Target, ABC-three component system middle component 6 from Bacillales: MDFFHLSKHQAVEENILVSSKIIYELLKSSMHIDELFLEYAHSRNLILSLNIERILYLSLAFLYSVNKVEITNNMVRRA

Starting nanobody (VHH): QVQLQESGGGLVQAGGSLRLSCAASGTLFGINLMGWYRQAPGKERELVASIFAEGIAFYADSVKGRFTISRDNAKNTVYLQMNSLKPEDTAVYYCAVIIVYIGRYRGAPSYWGQGTQVTVSS

Folding the sequences together gives this model.
């Protein structure tokens, strides 16, 4: 099954990979999750929506799964 | 608090198949990513495949088209179907679960199995 048809313009997996890269690049230092999400939205010229926030949480899980980030007490940092 | 039990490893000839299984005990709250990692002698542990509850999956380039990850959410069990096995696939395979808690107690703990040996002979 092709999971990349979940978005009209972009596959969900590709959205997660793109968002993960942007999140990783924003993490110059430890950031609160809320700050990180707002900085992400600003960098993409987006308004945060529930769908965008969901993609960002999936992206954080992916980044953790590949040892690129740590998440503790609402703070995210490069690993 | 999450414990993982792996099964299905073993010895197989090149070109053969194995199916790995991993059952998670306990409750998987929040966004959870289940997956398989492997570590060959002298190499670092690497992601093989992972899958979210809604079925979104990621694969290492080296296994795309040969391996398929799936999960049974009712049983909190993840499977890795490994086809067209090569000697390069020889490694200890580890099951892992990453849980991203949303809300007041945000965090991303990870849980790991003990590993199962997969050996692919020529």
């Amino acid at each position: 099954m092709d999971f990349f048809h979940l978005s009209k313009h972009q596959a969900v997996e590709e959205n997660i990979l793109v968002s993960s890269k942007i999140i990783y690049e924003l993490l110059k230092s430890s950031m609160h999750i809320d700050e990180l999400f707002l900085e992400y939205a600003h960098s993409r010229n987006l308004i945060l929506s529930l769908n965008i926030e969901r993609i960002l949480y999936l992206s954080l899980a992916f980044l953790y799964s590949v040892n690129k980030v740590e998440i503790t007490n609402n703070m995210v940092r490069r690993a | 608090q999450v414990q993982l039990q792996e099964s299905g490893g073993g010895l197989v000839q090149a070109g053969g198949s194995l199916r790995l299984s991993c059952a998670a005990s306990g409750t998987l709250f929040g966004i959870n990513l289940m997956g398989w990692y492997r570590q060959a002698p002298g190499k670092e542990r690497e992601l093989v495949a992972s899958i979210f509850a809604e079925g979104i999956a990621f694969y290492a380039d080296s296994v795309k088209g040969r391996f398929t990850i799936s999960r049974d959410n009712a049983k909190n069990t993840v499977y890795l179907q490994m086809n067209s096995l090569k000697p390069e696939d020889t490694a200890v395979y580890y099951c892992a679960v990453i849980i991203v808690y949303i809300g007041r107690y945000r965090g991303a703990p990870s849980y790991w199995g003990q590993g199962t040996q997969v050996t692919v002979s020529s």

The site on the target was mostly helical (V12, E13, I16, L17, I33, D34, R54, Y57, L58, A61, F62 and Y64 to V66), with an edge formed by strand residues I71 and T72 and loop residues H32, N73 and N74. The starting nanobody covered the helices largely with hydrophobic side chains from all three CDRs, while its R106 reached the target's D34, N73 and N74. Numbering runs sequentially along each chain and follows no antibody scheme.

All structures here were predicted, and every verdict on binding was computed from their interfaces rather than measured. Each variant was made from, and compared with, the best design up to that point, called the reference.

## Variant 1: position 107

With G107→S in CDR3, predicted affinity increased greatly. The glycine had only brushed the target's I71, and the serine lay just as loosely along I71, T72 and N73. Other binder residues gained more: R106 now rested against the target's Y57, and S110 formed a hydrogen bond to its Y64. Serine allows fewer backbone conformations than glycine, so it may have steadied the loop in a useful shape. The mutation was carried forward.

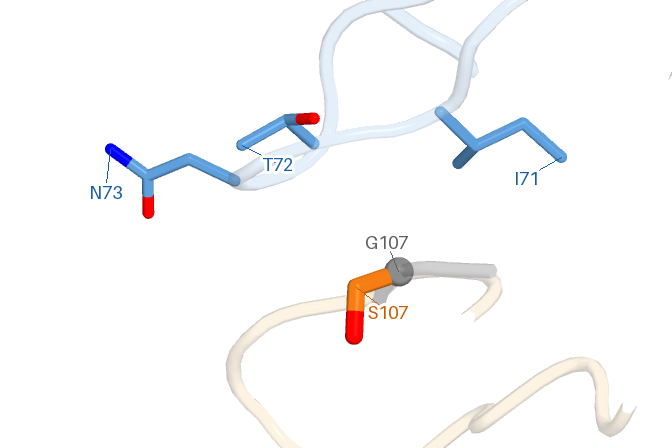
G107→S beside the target's I71, T72 and N73, with the old side chain in gray, the new one in orange and target residues in blue. Dashes in these pictures mark polar contacts in a single prediction; the text counts only contacts that most of the models share.

## Variant 2: position 104

R104→K in CDR3 left predicted affinity about the same. Either residue made a hydrogen bond to the target's N74 through its own backbone, which probably explains why the choice of basic side chain mattered little. R104 stayed.

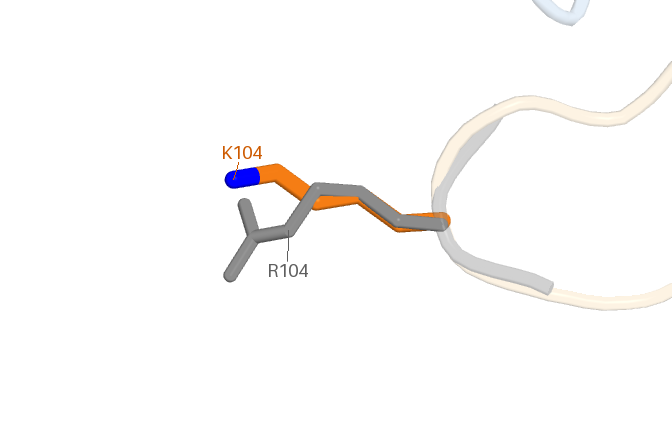
R104→K, with no target residue close enough to be drawn.

## Variant 3: position 52

F52→M in CDR2 was expected to give a much weaker binder. The phenylalanine had lain against the target's L58 and A61, whereas the methionine variant could not be placed reliably on the target. Methionine is also hydrophobic, but its thin, flexible chain may be a poor substitute for a broad, rigid ring on this helix face. F52 was retained.

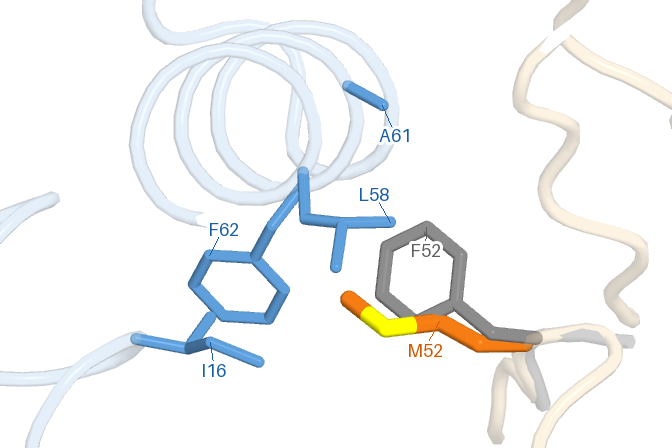
F52→M near the target's I16, L58, A61 and F62.

## Variant 4: position 105

The predicted effect of Y105→F in CDR3 was negative. Both rings only grazed the target's N73 and N74, so the contacts did not account for the difference. Possibly a ring stripped of its hydroxyl was less suited to these polar neighbours. The mutation was dropped.

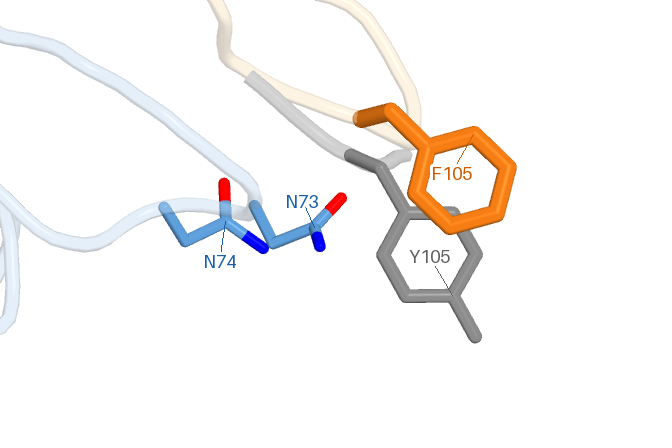
Y105→F next to the target's N73 and N74.

## Variant 5: position 105

Y105→N made a better predicted binder. Where the tyrosine had only skimmed the target's loop, the asparagine settled against N73 and formed a hydrogen bond with it. An amide can both donate and accept such bonds, and together with the phenylalanine result this suggested that the loop favored a small polar partner. This variant became the reference.

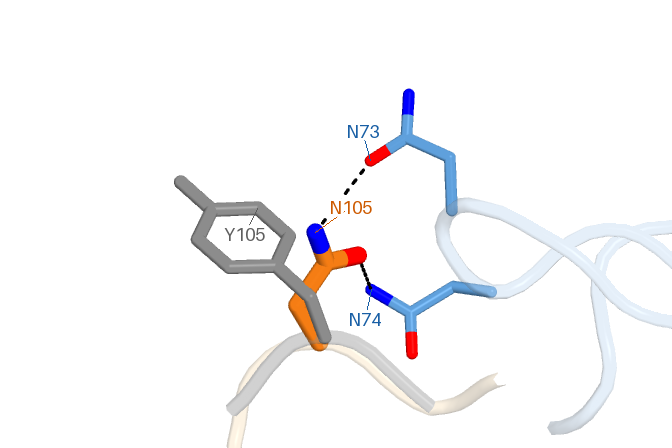
Y105→N alongside the target's N73 and N74.

## Variant 6: position 100

V100→T in CDR3 was expected to hurt badly. The valine had sat against the target's A61, and with threonine the prediction yielded no dependable binding arrangement. The two residues are almost the same shape, but threonine has a hydroxyl in place of one methyl group. The likely cost was that of burying a polar group in a hydrophobic spot. V100 was kept.

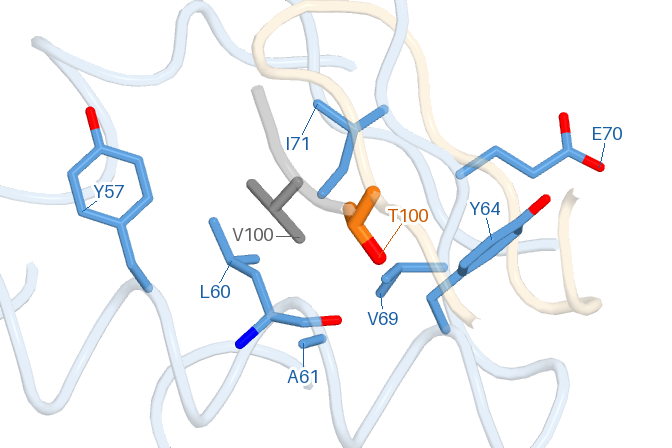
V100→T, overlaid on the reference pose, among the target's Y57, L60, A61, Y64 and V69 to I71.

## Variant 7: position 107

S107→D had an essentially neutral predicted effect. Like serine, aspartate made only light contact with the target's I71, T72 and N73. The binder's V100 gained contact with the target's I71, while R106 lost its contact with the target's Y57. The position thus appeared to tolerate a short side chain even when charged, but S107 stayed.

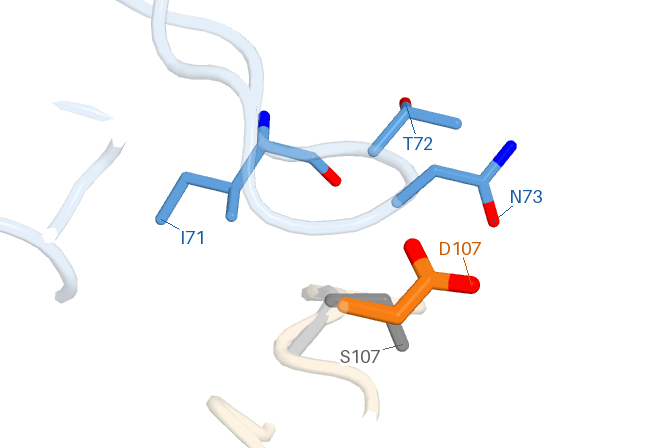
S107→D beside the target's I71, T72 and N73.

## Variant 8: position 107

Predicted affinity decreased with S107→G, which restored the original residue. The glycine remained near the target's I71 and T72 but no longer reached N73, and the hydrogen bond from the binder's N105 to N73 disappeared. This agreed with the idea that a short side chain here helped hold the surrounding loop in place. The serine was kept.

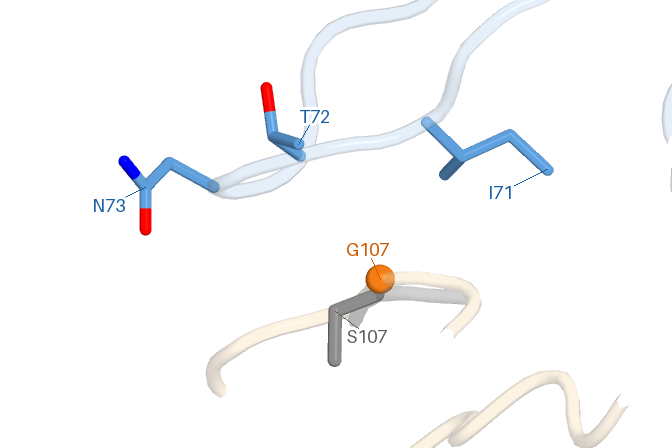
S107→G with the target's I71, T72 and N73.

## Variant 9: position 54

E54→D in CDR2 gave a far poorer predicted binder. The glutamate had formed a salt bridge with the target's R54, but the aspartate variant had no trustworthy placement in which to examine that pairing. Aspartate keeps the charge and is one methylene shorter, so it may have lacked the reach or altered the local shape of CDR2. The binder kept E54.

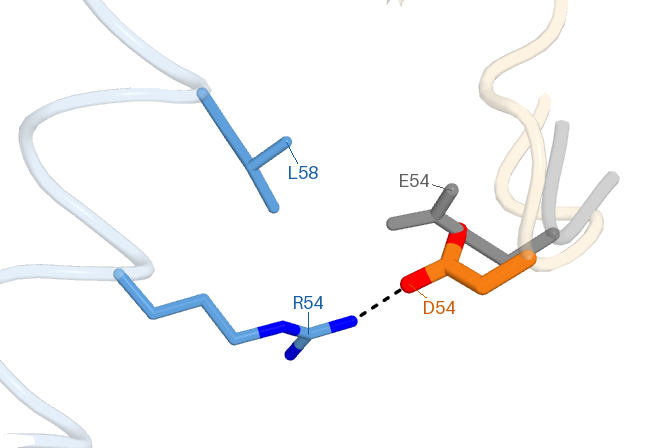
E54→D near the target's R54 and L58.

## Variant 10: position 107

The predicted effect of S107→W was strongly negative. Unlike the lightly engaged serine, tryptophan pressed against the target's L60, A61 and I71, and the binder's V100 gained contact with the target's Y57. However, the binder's N105 lost its hydrogen bond to N73, and R106 lost its backbone-to-backbone bonds with the target's N73 and N74. The bulky ring seemed to have won hydrophobic contact by pulling CDR3 out of register with the target's loop. It was not adopted.

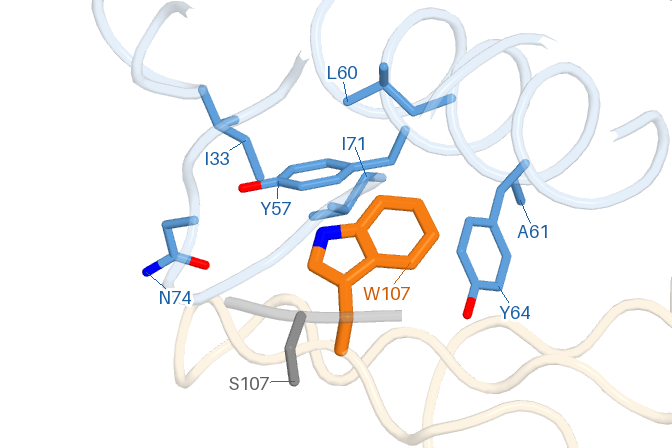
S107→W among the target's I33, Y57, L60, A61, Y64, I71 and N74.

## Variant 11: position 109

P109→V in CDR3 was expected to give a much stronger binder. Proline and valine alike made only marginal contact with the target's Y64, and the changes elsewhere were losses. The binder's Y37 no longer leaned on the target's S65, and hydrogen bonds to Y64 from the binder's A108 backbone and S110 disappeared. The contacts therefore did not explain the gain, although removing proline's backbone constraint may have let the loop sit more comfortably. This variant became the reference.

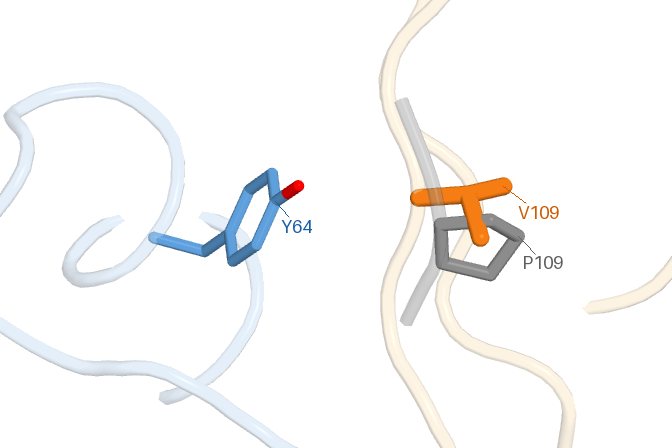
P109→V beside the target's Y64.

## Variant 12: position 105

Predicted affinity held roughly steady with N105→S. In the current reference, the asparagine only grazed the target's N73 and N74, its earlier hydrogen bond no longer present. Serine formed one to N73, and the binder's S107 added another to the N73 backbone. As these brought no clear benefit, being small and polar may have mattered more at this position than any particular bond. N105 stayed.

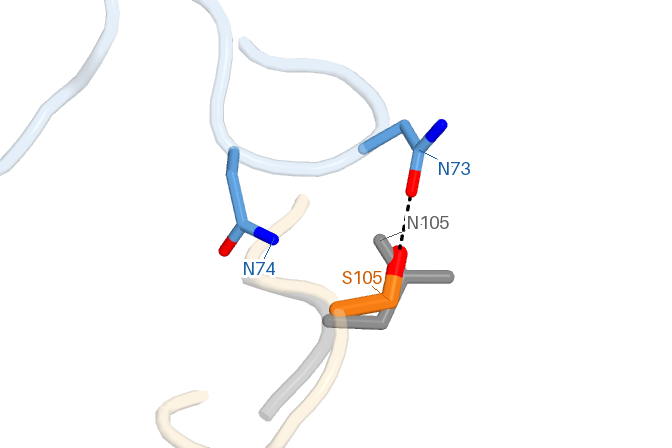
N105→S next to the target's N73 and N74.

## Variant 13: position 57

A57→T in CDR2 was expected neither to help nor to hurt. Alanine and threonine both lay at the fringe of the interface, just within reach of the target's E13, and the added hydroxyl found no partner on the target. The reference was unchanged.

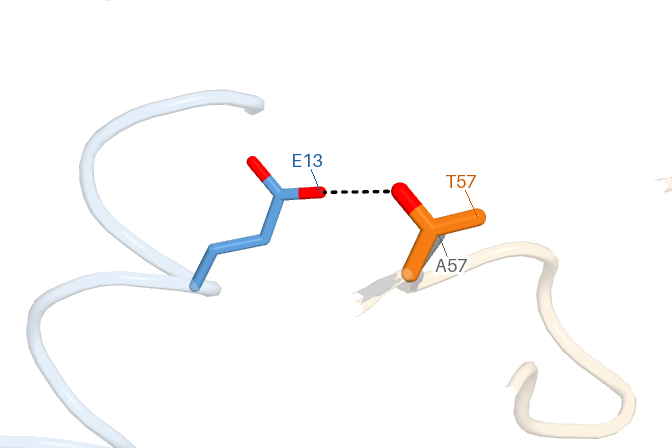
A57→T near the target's E13.

## Variant 14: position 31

With I31→W in CDR1, predicted affinity decreased. Tryptophan kept the isoleucine's contacts with the target's Y57 and L58 and extended to its R54, while the binder's S107 gained a hydrogen bond to the target's N73 backbone. These added contacts did not explain the decline. The large ring may have crowded a surface that isoleucine already fitted, and I31 was retained.

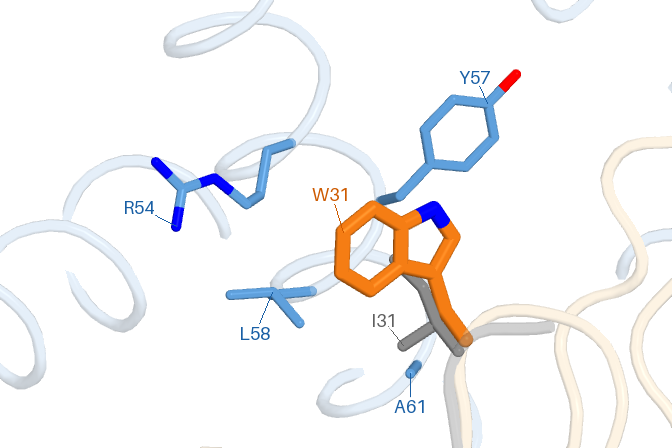
I31→W against the target's R54, Y57, L58 and A61.

## Variant 15: position 57

A57→I produced a comparable predicted binder. Isoleucine, like alanine, hardly engaged the target's E13. Elsewhere, the backbone of the binder's S110 gained a hydrogen bond to the target's Y64, and I31 lost contact with the target's Y57. With polar and hydrophobic replacements both neutral, this side chain seemed to contribute little, and A57 stayed.

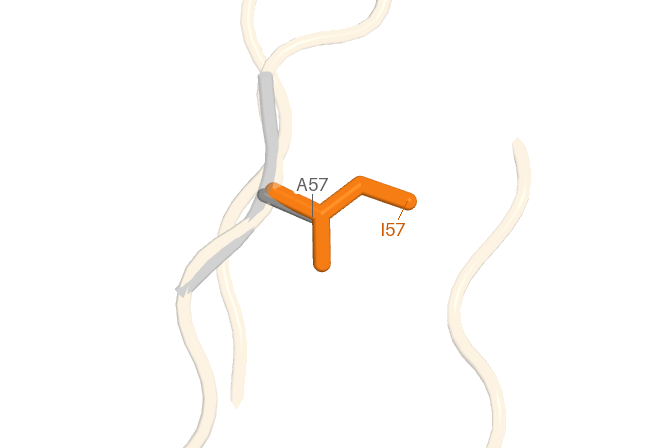
A57→I, with no target residue near enough to be shown.

## Variant 16: position 109

V109→A made no appreciable difference to predicted affinity. Both side chains only brushed the target's Y64. Since alanine served about as well as valine, the earlier gain at this position probably came from losing proline more than from anything particular to valine. V109 was kept.

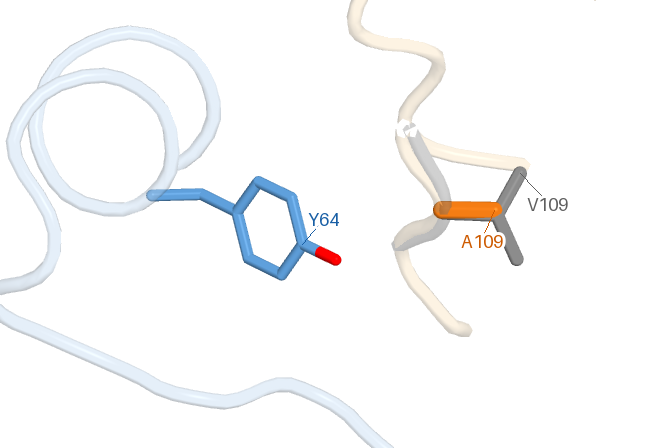
V109→A beside the target's Y64.

## Variant 17: position 110

Predicted affinity decreased sharply with S110→A in CDR3. The serine had rested against the target's Y64, and the alanine variant could not be positioned on the target with any certainty. The serine's earlier hydrogen bond to Y64 was already absent from the reference, so its loss was not an evident cause. The hydroxyl may instead have supported the shape of the loop. S110 was retained.

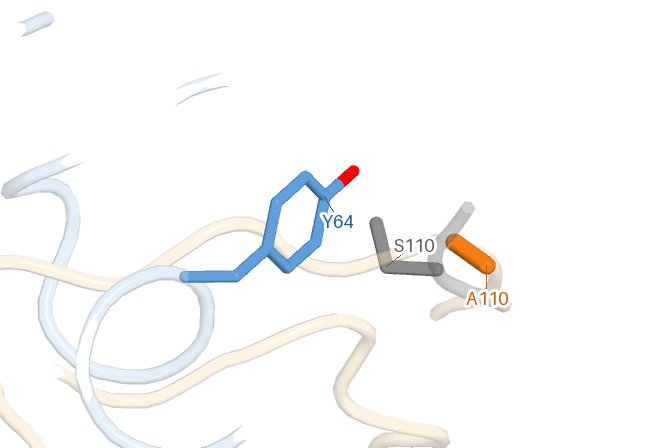
S110→A, overlaid on the reference pose, next to the target's Y64.

## The resulting design

The best design overall was variant 11, carrying Y105→N/G107→S/P109→V. It was expected to be a far stronger binder than the starting nanobody, and its interface was predicted with confidence.

Final sequence: QVQLQESGGGLVQAGGSLRLSCAASGTLFGINLMGWYRQAPGKERELVASIFAEGIAFYADSVKGRFTISRDNAKNTVYLQMNSLKPEDTAVYYCAVIIVYIGRNRSAVSYWGQGTQVTVSS

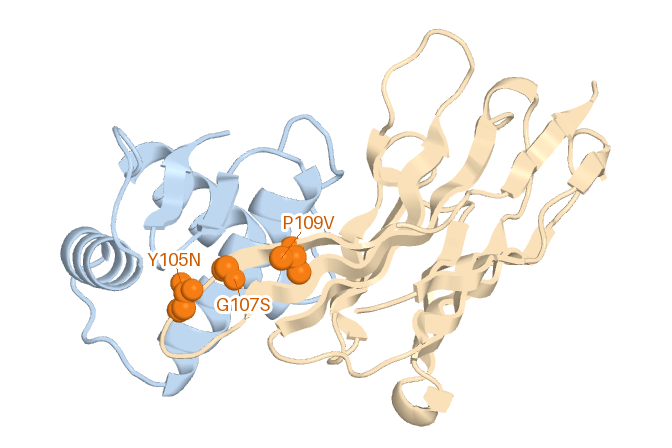
The final complex, with the target in pale blue, the binder in pale orange and the side chains that differ from the start as orange spheres.

## What the predictions favored

On the target's helices, the predictions favored well-fitted hydrophobic side chains: an aromatic ring at binder position 52 against the target's L58 and A61, nonpolar V100 against A61, and the moderately sized I31 against Y57 and L58. The binder's I56 and F58 covered the target's patch around I16, I98 met Y64 and S65, I102 met Y57, and framework Y37 bonded to the S65 backbone, though none of these was varied. The binder's S110 appeared to need its hydroxyl. Glutamate was strongly preferred to aspartate at binder position 54, even though its salt bridge was not seen in the final model.

At the target's strand and loop, the predictions favored keeping the CDR3 backbone in register. In the final model, the binder's R104 and R106 made backbone hydrogen bonds to the target's N74, R106 also paired with N73 and formed a salt bridge with D34, and the A108 backbone paired with that of the target's I71. Around these anchors, the binder did best with a small polar residue at 105, a short side chain such as serine or aspartate at 107, and valine or alanine at 109. Binder positions 57 and 104 tolerated the replacements tried.

The predictions argued against methionine at binder position 52, a hydroxyl at 100, aromatic rings at 105, glycine at 107, proline at 109 and alanine at 110. They also disfavored tryptophan at 31 or 107, where reaching more of the target came with lower predicted affinity.